# Fitting a nanobody to arsenate reductase

A leucine on one helix of arsenate reductase, flanked by charged residues, marks the site where our starting nanobody sits.

Target sequence: MITIYQYPKCSTCQRAMTELKQLVSDFEVIDVKANPPKAQDLKHWMETSGYTIKNFFNTSGNSYRDLGLKDKIDHLSLDEAAELLATDGMLIKRPILIKDGNVLQVGYRKPYQDLNLS

Starting nanobody: EVQLVESGGRLVRTGGSLRLSCAASGLTSRNVLLSWFRQAPGKEREVVADIIVRPGITWHADFVKGRFTISRDNAKNTVYLQMNSLKPEDTAVYYCARSEYEDGEDVYHWGQGTQVTVSS

Computed backbone of the complex, before any changes:
């Protein structure tokens, strides 16, 4: 089961969605602002994905800046980061591509055609 | 519009305790960073402590660690500064502030301040 966490107004997410539709006929789309992931899922993703805690944060966003996270991010525990990200979907780096509950990619770093979607 | 109102400042003796309150109104359900600053006469404002309200991630300046504690009330939009073992050098106007990042700079929205005076 393929799931994409995205924000509809984000141009990067729009490009990712366009590519994903060409590659996969059936997938779930979640608006990260309207339905942020639960802290438990975020914790699992950060623990298992090989990405850093900071990689899961939208560091260029106003929510991140408003909370002063630049000075705090390197000191957050995994539990604190997961709980914090769950409070505001605009804090979360997007898109996030999930296959069978596991992260394939955080952000739109490389084309989805280069990932194992089958 | 966010409004911040400090209260609880008064005259106390050295070694005493005092609890400051910051009532925040106009906050939505979104998360915020709230800070306590202080300004002694003739000095610049300095940050004392802050809190990311959800889930309650706190920070304290080294010069107050072990003496001051920032906290929040989940039932009220109120942040507290518990001040113990007060010293004359803690005499200052204490401000509650909400930080906001704009155009590469921190921008603070300030309350009116509350005077704390610690006598010998």
């Amino acid at each position: 089961m393929i799931t994409i966490y995205q924000y509809p107004k984000c141009s990067t997410c729009q490009r990712a969605m366009t590519e994903l539709k060409q590659l996969v006929s059936d997938f779930e789309v979640i608006d990260v602002k309207a339905n942020p992931p639960k802290a438990q899922d975020l914790k699992h993703w950060m623990e298992t994905s090989g990405y850093t805690i900071k990689n899961f944060f939208n560091t260029s966003g106003n929510s991140y800046r408003d909370l002063g996270l630049k000075d705090k991010i390197d000191h957050l525990s995994l539990d604190e980061a997961a709980e914090l990200l769950a409070t505001d979907g605009m804090l979360i780096k997007r898109p996030i591509l999930i296959k069978d509950g596991n992260v394939l990619q955080v952000g739109y770093r490389k084309p989805y055609q280069d990932l194992n979607l089958s | 519009e966010v409004q911040l109102v400090e209260s609880g400042g008064r005259l106390v003796r050295t070694g005493g305790s005092l609890r400051l309150s910051c009532a925040a109104s106009g906050l939505t359900s979104r998360n915020v960073l709230l800070s306590w600053f202080r300004q002694a006469p003739g000095k610049e404002r300095e940050v004392v402590a802050d809190i990311i309200v959800r889930p309650g991630i706190t920070w304290h300046a080294d010069f107050v660690k072990g003496r001051f504690t920032i906290s929040r009330d989940n039932a009220k939009n109120t942040v507290y500064l518990q001040m113990n073992s007060l010293k004359p050098e803690d005499t200052a106007v204490y401000y509650c502030a909400r930080s906001e990042y704009e155009d590469g700079e921190d921008v603070y929205h300030w309350g009116q301040g509350t005077q704390v005076t610690v006598s010998s």

That leucine is target L67, and binder residues N31, L33 and I52 gather around it. Of the nanobody's three binding loops, CDR1 meets the leucine, CDR2 extends to target K72 and L84, and CDR3 runs beside target D66. Numbering is sequential along each chain, not by an antibody scheme. All structures and binding outcomes here are computed, not measured.

## E to R at position 100

Q: What does this replacement do to the interaction?

A: It is predicted to tighten it, and the variant becomes the current lead. Both side chains only graze target D66 from CDR3. Putting a positive charge in place of a negative one near that aspartate plausibly helps.

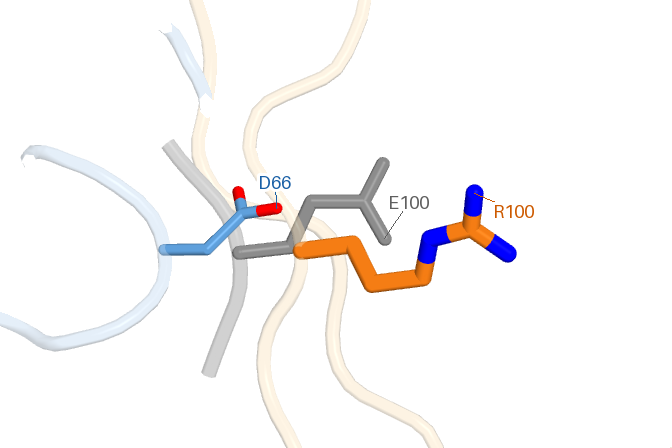
E to R at position 100 near target D66, with the old side chain gray, the new one orange and target residues blue. In every panel, a dashed line is a polar contact in that particular model; the discussion ignores those that don't recur across predictions.

## P to V at position 55

Q: Does binding go down after this replacement?

A: Yes, predicted binding drops, so proline stays. In CDR2, proline rests against target E83 and L84, while valine keeps only L84. Binder I52 and W59 also change contacts, so the cause may be spread out.

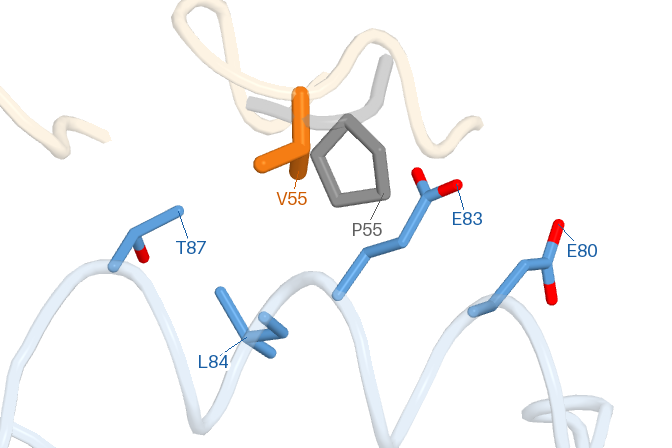
P to V at position 55, with target E83 and L84.

## L to V at position 33

Q: What is the expected binding outcome?

A: Probably much diminished binding, so the current lead stands. This CDR1 leucine lies against target L67, whereas the variant has no reliable pose. Valine, one carbon shorter, may not reach far enough.

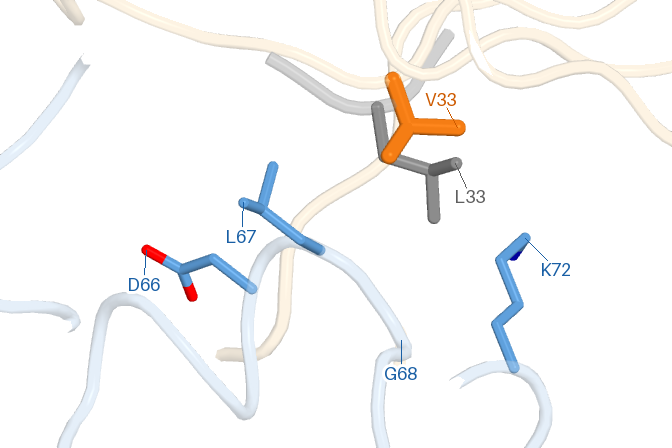
L to V at position 33, with target L67 and K72.

## N to D at position 31

Q: Should this variant be considered a downgrade?

A: Yes, a large predicted downgrade, and it is dropped. The CDR1 asparagine touches target L67, but the variant cannot be placed with confidence. Aspartate has nearly the same shape, which suggests that its charge is unwelcome beside the leucine.

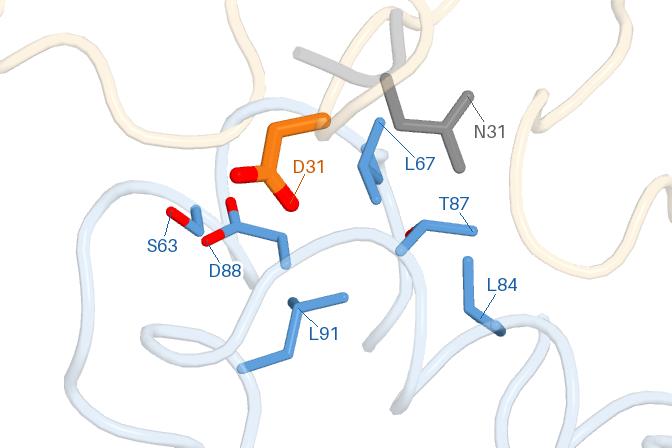
N to D at position 31, laid onto the earlier design's pose, with target L67, T87 and D88.

## V to Y at position 107

Q: Is this an improvement or a regression?

A: A predicted improvement, and it is carried forward. Neither residue at this CDR3 position makes lasting contact with the target, so the contacts do not explain the gain.

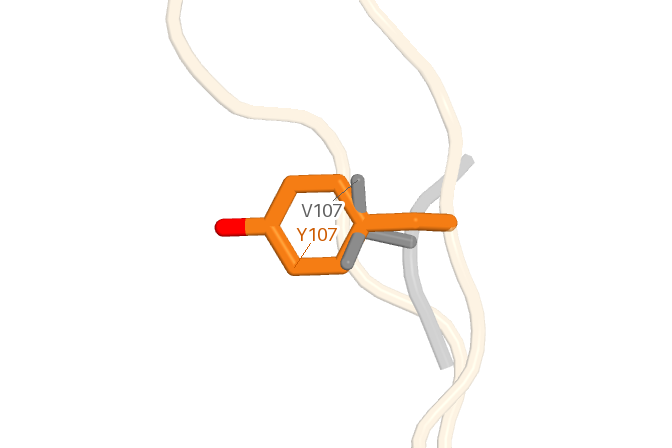
V to Y at position 107, with no target residue close enough to draw.

## L to V at position 33, with Y107 present

Q: Is this variant predicted to strengthen or weaken binding?

A: To weaken it greatly, so leucine stays. Again, shortening the side chain that meets target L67 leaves no dependable pose, supporting the idea that reach matters.

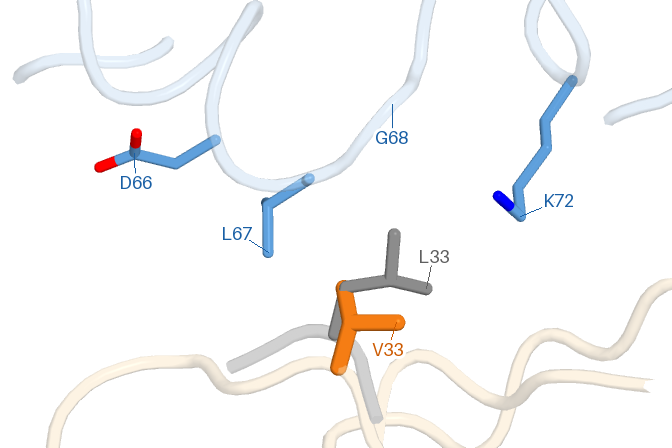
L to V at position 33, with target D66, L67, G68 and K72.

## S to Y at position 99 and E to R at position 102

Q: What does this pair do to the interaction?

A: It tightens the modelled interaction, and both CDR3 replacements join the current lead. Serine only brushes target D66, while tyrosine's broad side chain covers target D66, L67 and G68. Binder L33, D50 and W59 also gain packing against target K72. Position 102 has no stable contact before or after, but neither replacement is tested alone, so the credit cannot be divided.

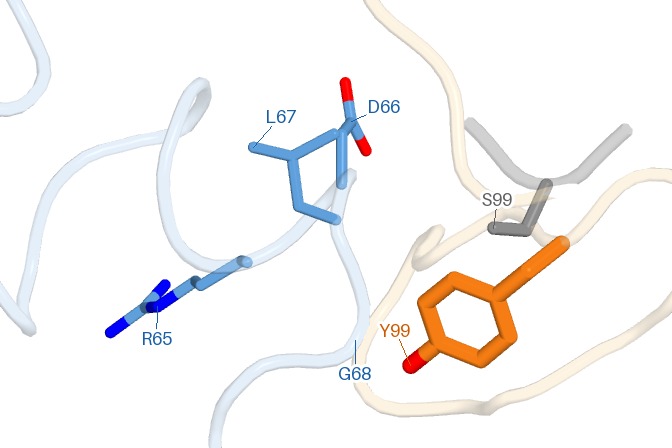
S to Y at position 99, with target D66, L67 and G68.

## I to K at position 57 and Y to P at position 99

Q: Does binding fall after these replacements?

A: Yes, predicted binding falls sharply, and neither is kept. Isoleucine in CDR2 nestles against target L76, E80 and L84, and tyrosine covers target D66 through G68. The variant has no trustworthy pose. A charge among leucines could be responsible, as could a proline constraining CDR3.

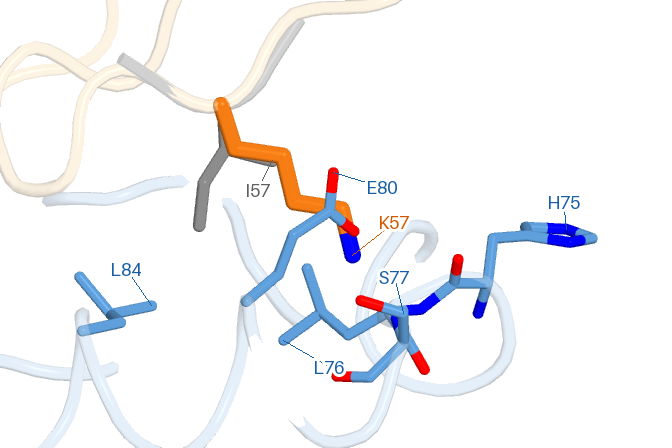
I to K at position 57, laid onto the earlier design's pose, with target L76, E80 and L84.

## P to V at position 55, with Y99, R102 and Y107 present

Q: What outcome is expected in this setting?

A: Probably unchanged binding, and proline stays. Valine again keeps target L84 and loses E83. Binder N31 and R54 gain contacts with target T87, while binder N31 and L33 leave target L67. These shifts may roughly cancel, so the cost of a replacement seems to depend on its background.

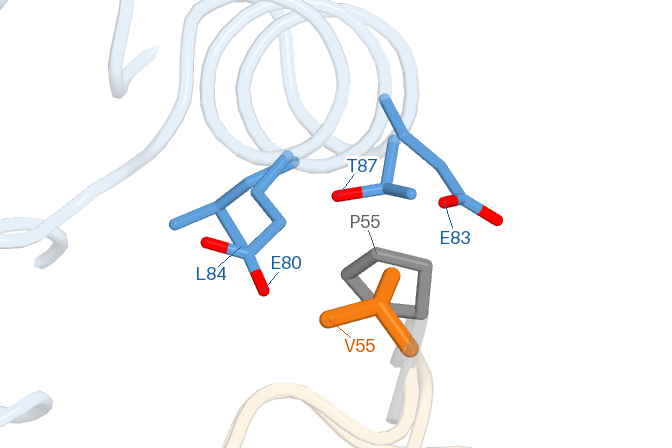
P to V at position 55, with target E83, L84 and T87.

## L to Y at position 33

Q: Is this a downgrade from the current lead?

A: Yes, a severe one by prediction, and it is set aside. Leucine touches target L67 and K72, while tyrosine trades K72 for G68. Binder D50 also loses its packing against target K72, and binder Y99 against target L67. The ring may crowd its neighbours.

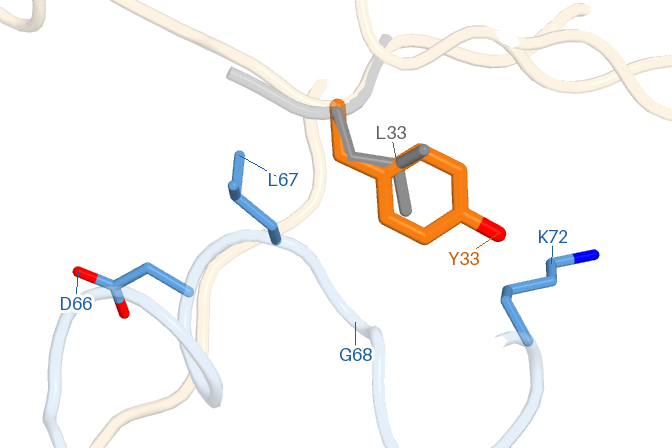
L to Y at position 33, with target L67, G68 and K72.

## V to Y at position 32

Q: In terms of binding, is this an improvement or a regression?

A: A computed improvement, making it the current lead. Both side chains only skim target L67 from CDR1, so the contacts offer no clear reason. Tyrosine might help support the loop's shape.

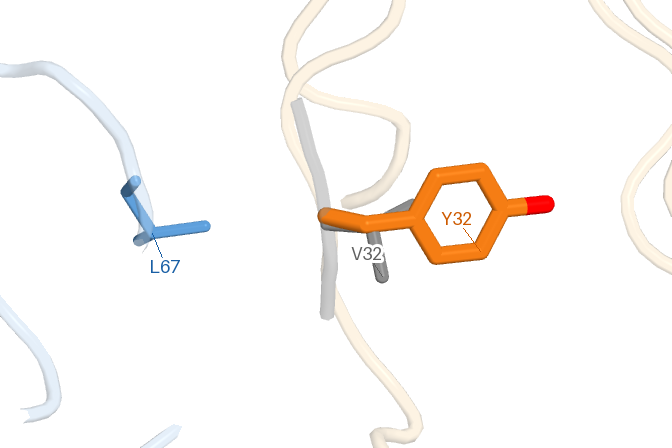
V to Y at position 32, with target L67.

## N to F at position 31 and L to Y at position 33

Q: Is this pair predicted to strengthen or weaken binding?

A: To weaken it greatly, so both are dropped. The original residues each meet target L67, and with two aromatic rings no convincing pose emerges. Crowding is plausible, but tyrosine already fares badly alone, leaving phenylalanine's share unknown.

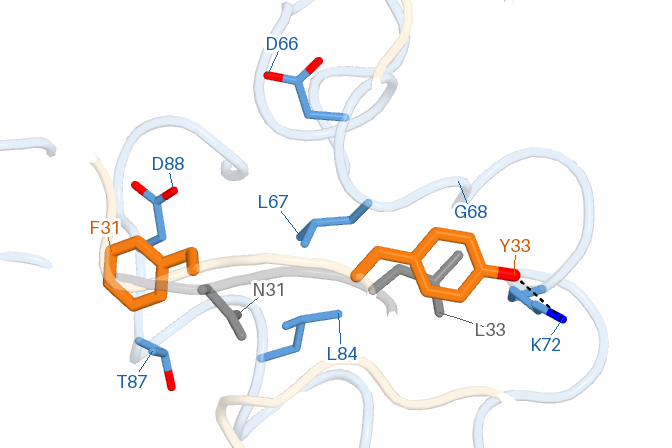
N to F at position 31 and L to Y at position 33, with target L67, K72 and T87.

## L to Y at position 33, with Y32 present

Q: What does this single replacement do to the interaction?

A: It loosens the predicted interaction considerably and is not kept. Tyrosine again touches target L67 and G68, giving up leucine's contact with target K72. With both smaller and larger residues faring poorly, this spot appears to need a close fit.

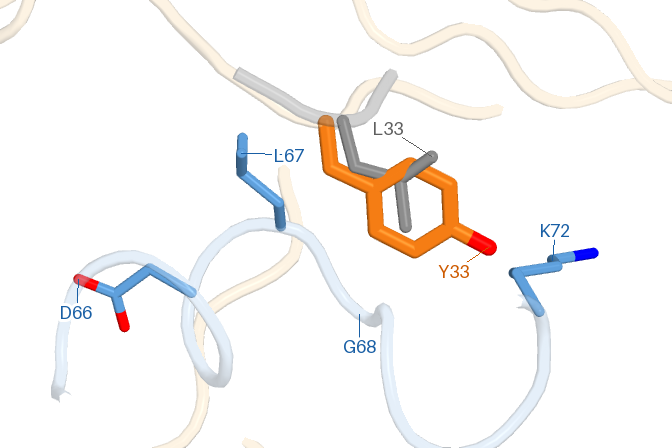
L to Y at position 33, beside target L67, G68 and K72.

## Y to P at position 99

Q: Does binding go down with this replacement alone?

A: Yes, modelled binding drops steeply, so tyrosine stays. Its coverage of target D66 through G68 shrinks to a glancing touch on D66. That aspartate also loses a salt bridge that binder R100 now makes in the current lead, and a backbone hydrogen bond from binder Y101. Proline's rigid ring may distort the loop.

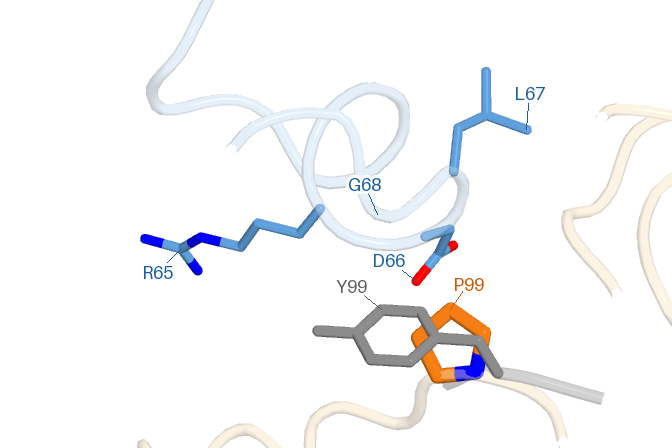
Y to P at position 99, with target D66, L67 and G68.

## Y to E at position 99

Q: What binding outcome should we expect?

A: Probably far weaker binding, and the current lead stands. Glutamate hardly reaches target D66 and gives up tyrosine's packing on target L67 and G68. Binder N31, L33 and D50 lose packing too, though binder I52 and R102 gain some. Losing the ring and placing an acid near an aspartate may both hurt.

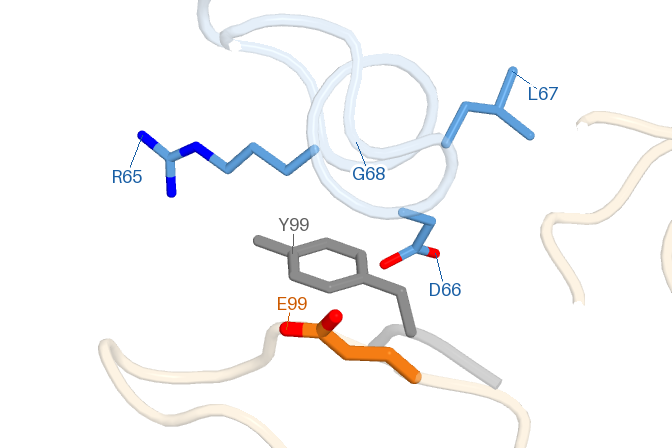
Y to E at position 99, with target D66, L67 and G68.

## N to Y at position 31

Q: Should we count this variant as a downgrade?

A: Yes, a major predicted downgrade, so asparagine stays. Tyrosine leaves target L67 to lie against target T87 and hydrogen bond to its backbone. Meanwhile binder I52 loses target L69, and binder Y101 loses its hydrogen bond to target D66. Accommodating the ring seems to cost more than its new contacts return.

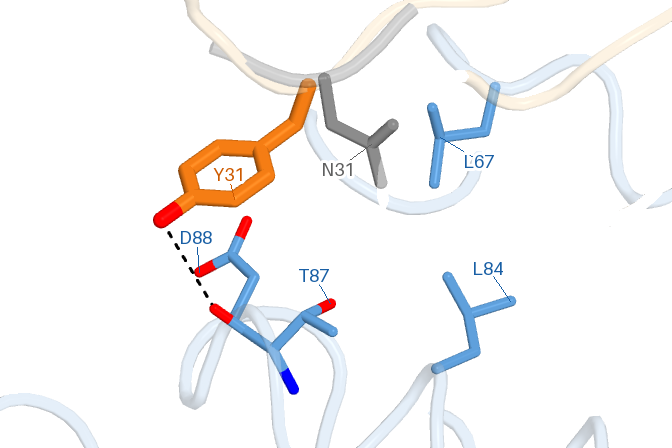
N to Y at position 31, with target L67 and T87.

## R to L at position 100

Q: Is this an improvement or a regression over the current lead?

A: A predicted regression, so arginine stays. Arginine presses against target D66 and forms a salt bridge with it, while uncharged leucine holds no lasting contact. Binder Y101 also loses its backbone hydrogen bond, suggesting that the charge pair helps seat CDR3.

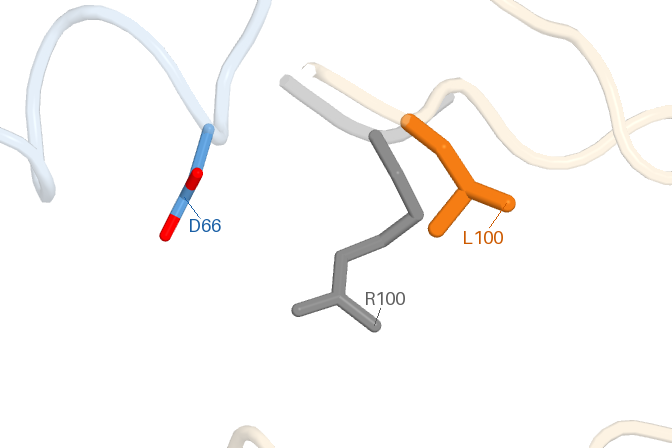
R to L at position 100, with target D66.

## The resulting design

The best design overall carries V to Y at position 32, S to Y at position 99, E to R at positions 100 and 102, and V to Y at position 107. It is predicted to bind far better than the start, with a confidently modelled interface.

Final nanobody: EVQLVESGGRLVRTGGSLRLSCAASGLTSRNYLLSWFRQAPGKEREVVADIIVRPGITWHADFVKGRFTISRDNAKNTVYLQMNSLKPEDTAVYYCARYRYRDGEDYYHWGQGTQVTVSS

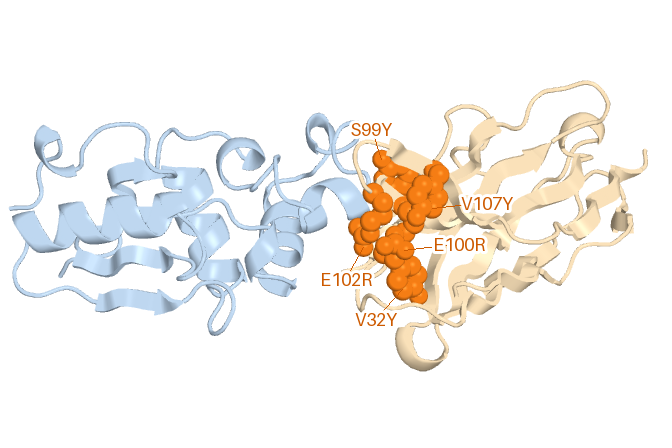
The whole final complex, with the target pale blue, the binder pale orange and side chains that differ from the start as orange spheres.

## What this target wants from a binder

Around target L67, the predictions favor a compact, neutral asparagine at binder position 31, leucine at 33 and a broad tyrosine at 99. At target D66, they favor a positive arginine at binder position 100, alongside the backbone hydrogen bond from Y101.

In the favored CDR2 arrangement, nonpolar I52, P55, I57 and W59 cover the target's leucine-rich surface, and D50 pairs with target K72, although only position 55 is tested alone. Tyrosines at 32 and 107 also help predicted binding, for reasons the contacts leave open.

The predictions argue against shrinking or enlarging the side chain at 33, an acid or bulky ring at 31, proline or glutamate at 99, and removing the positive charge at 100.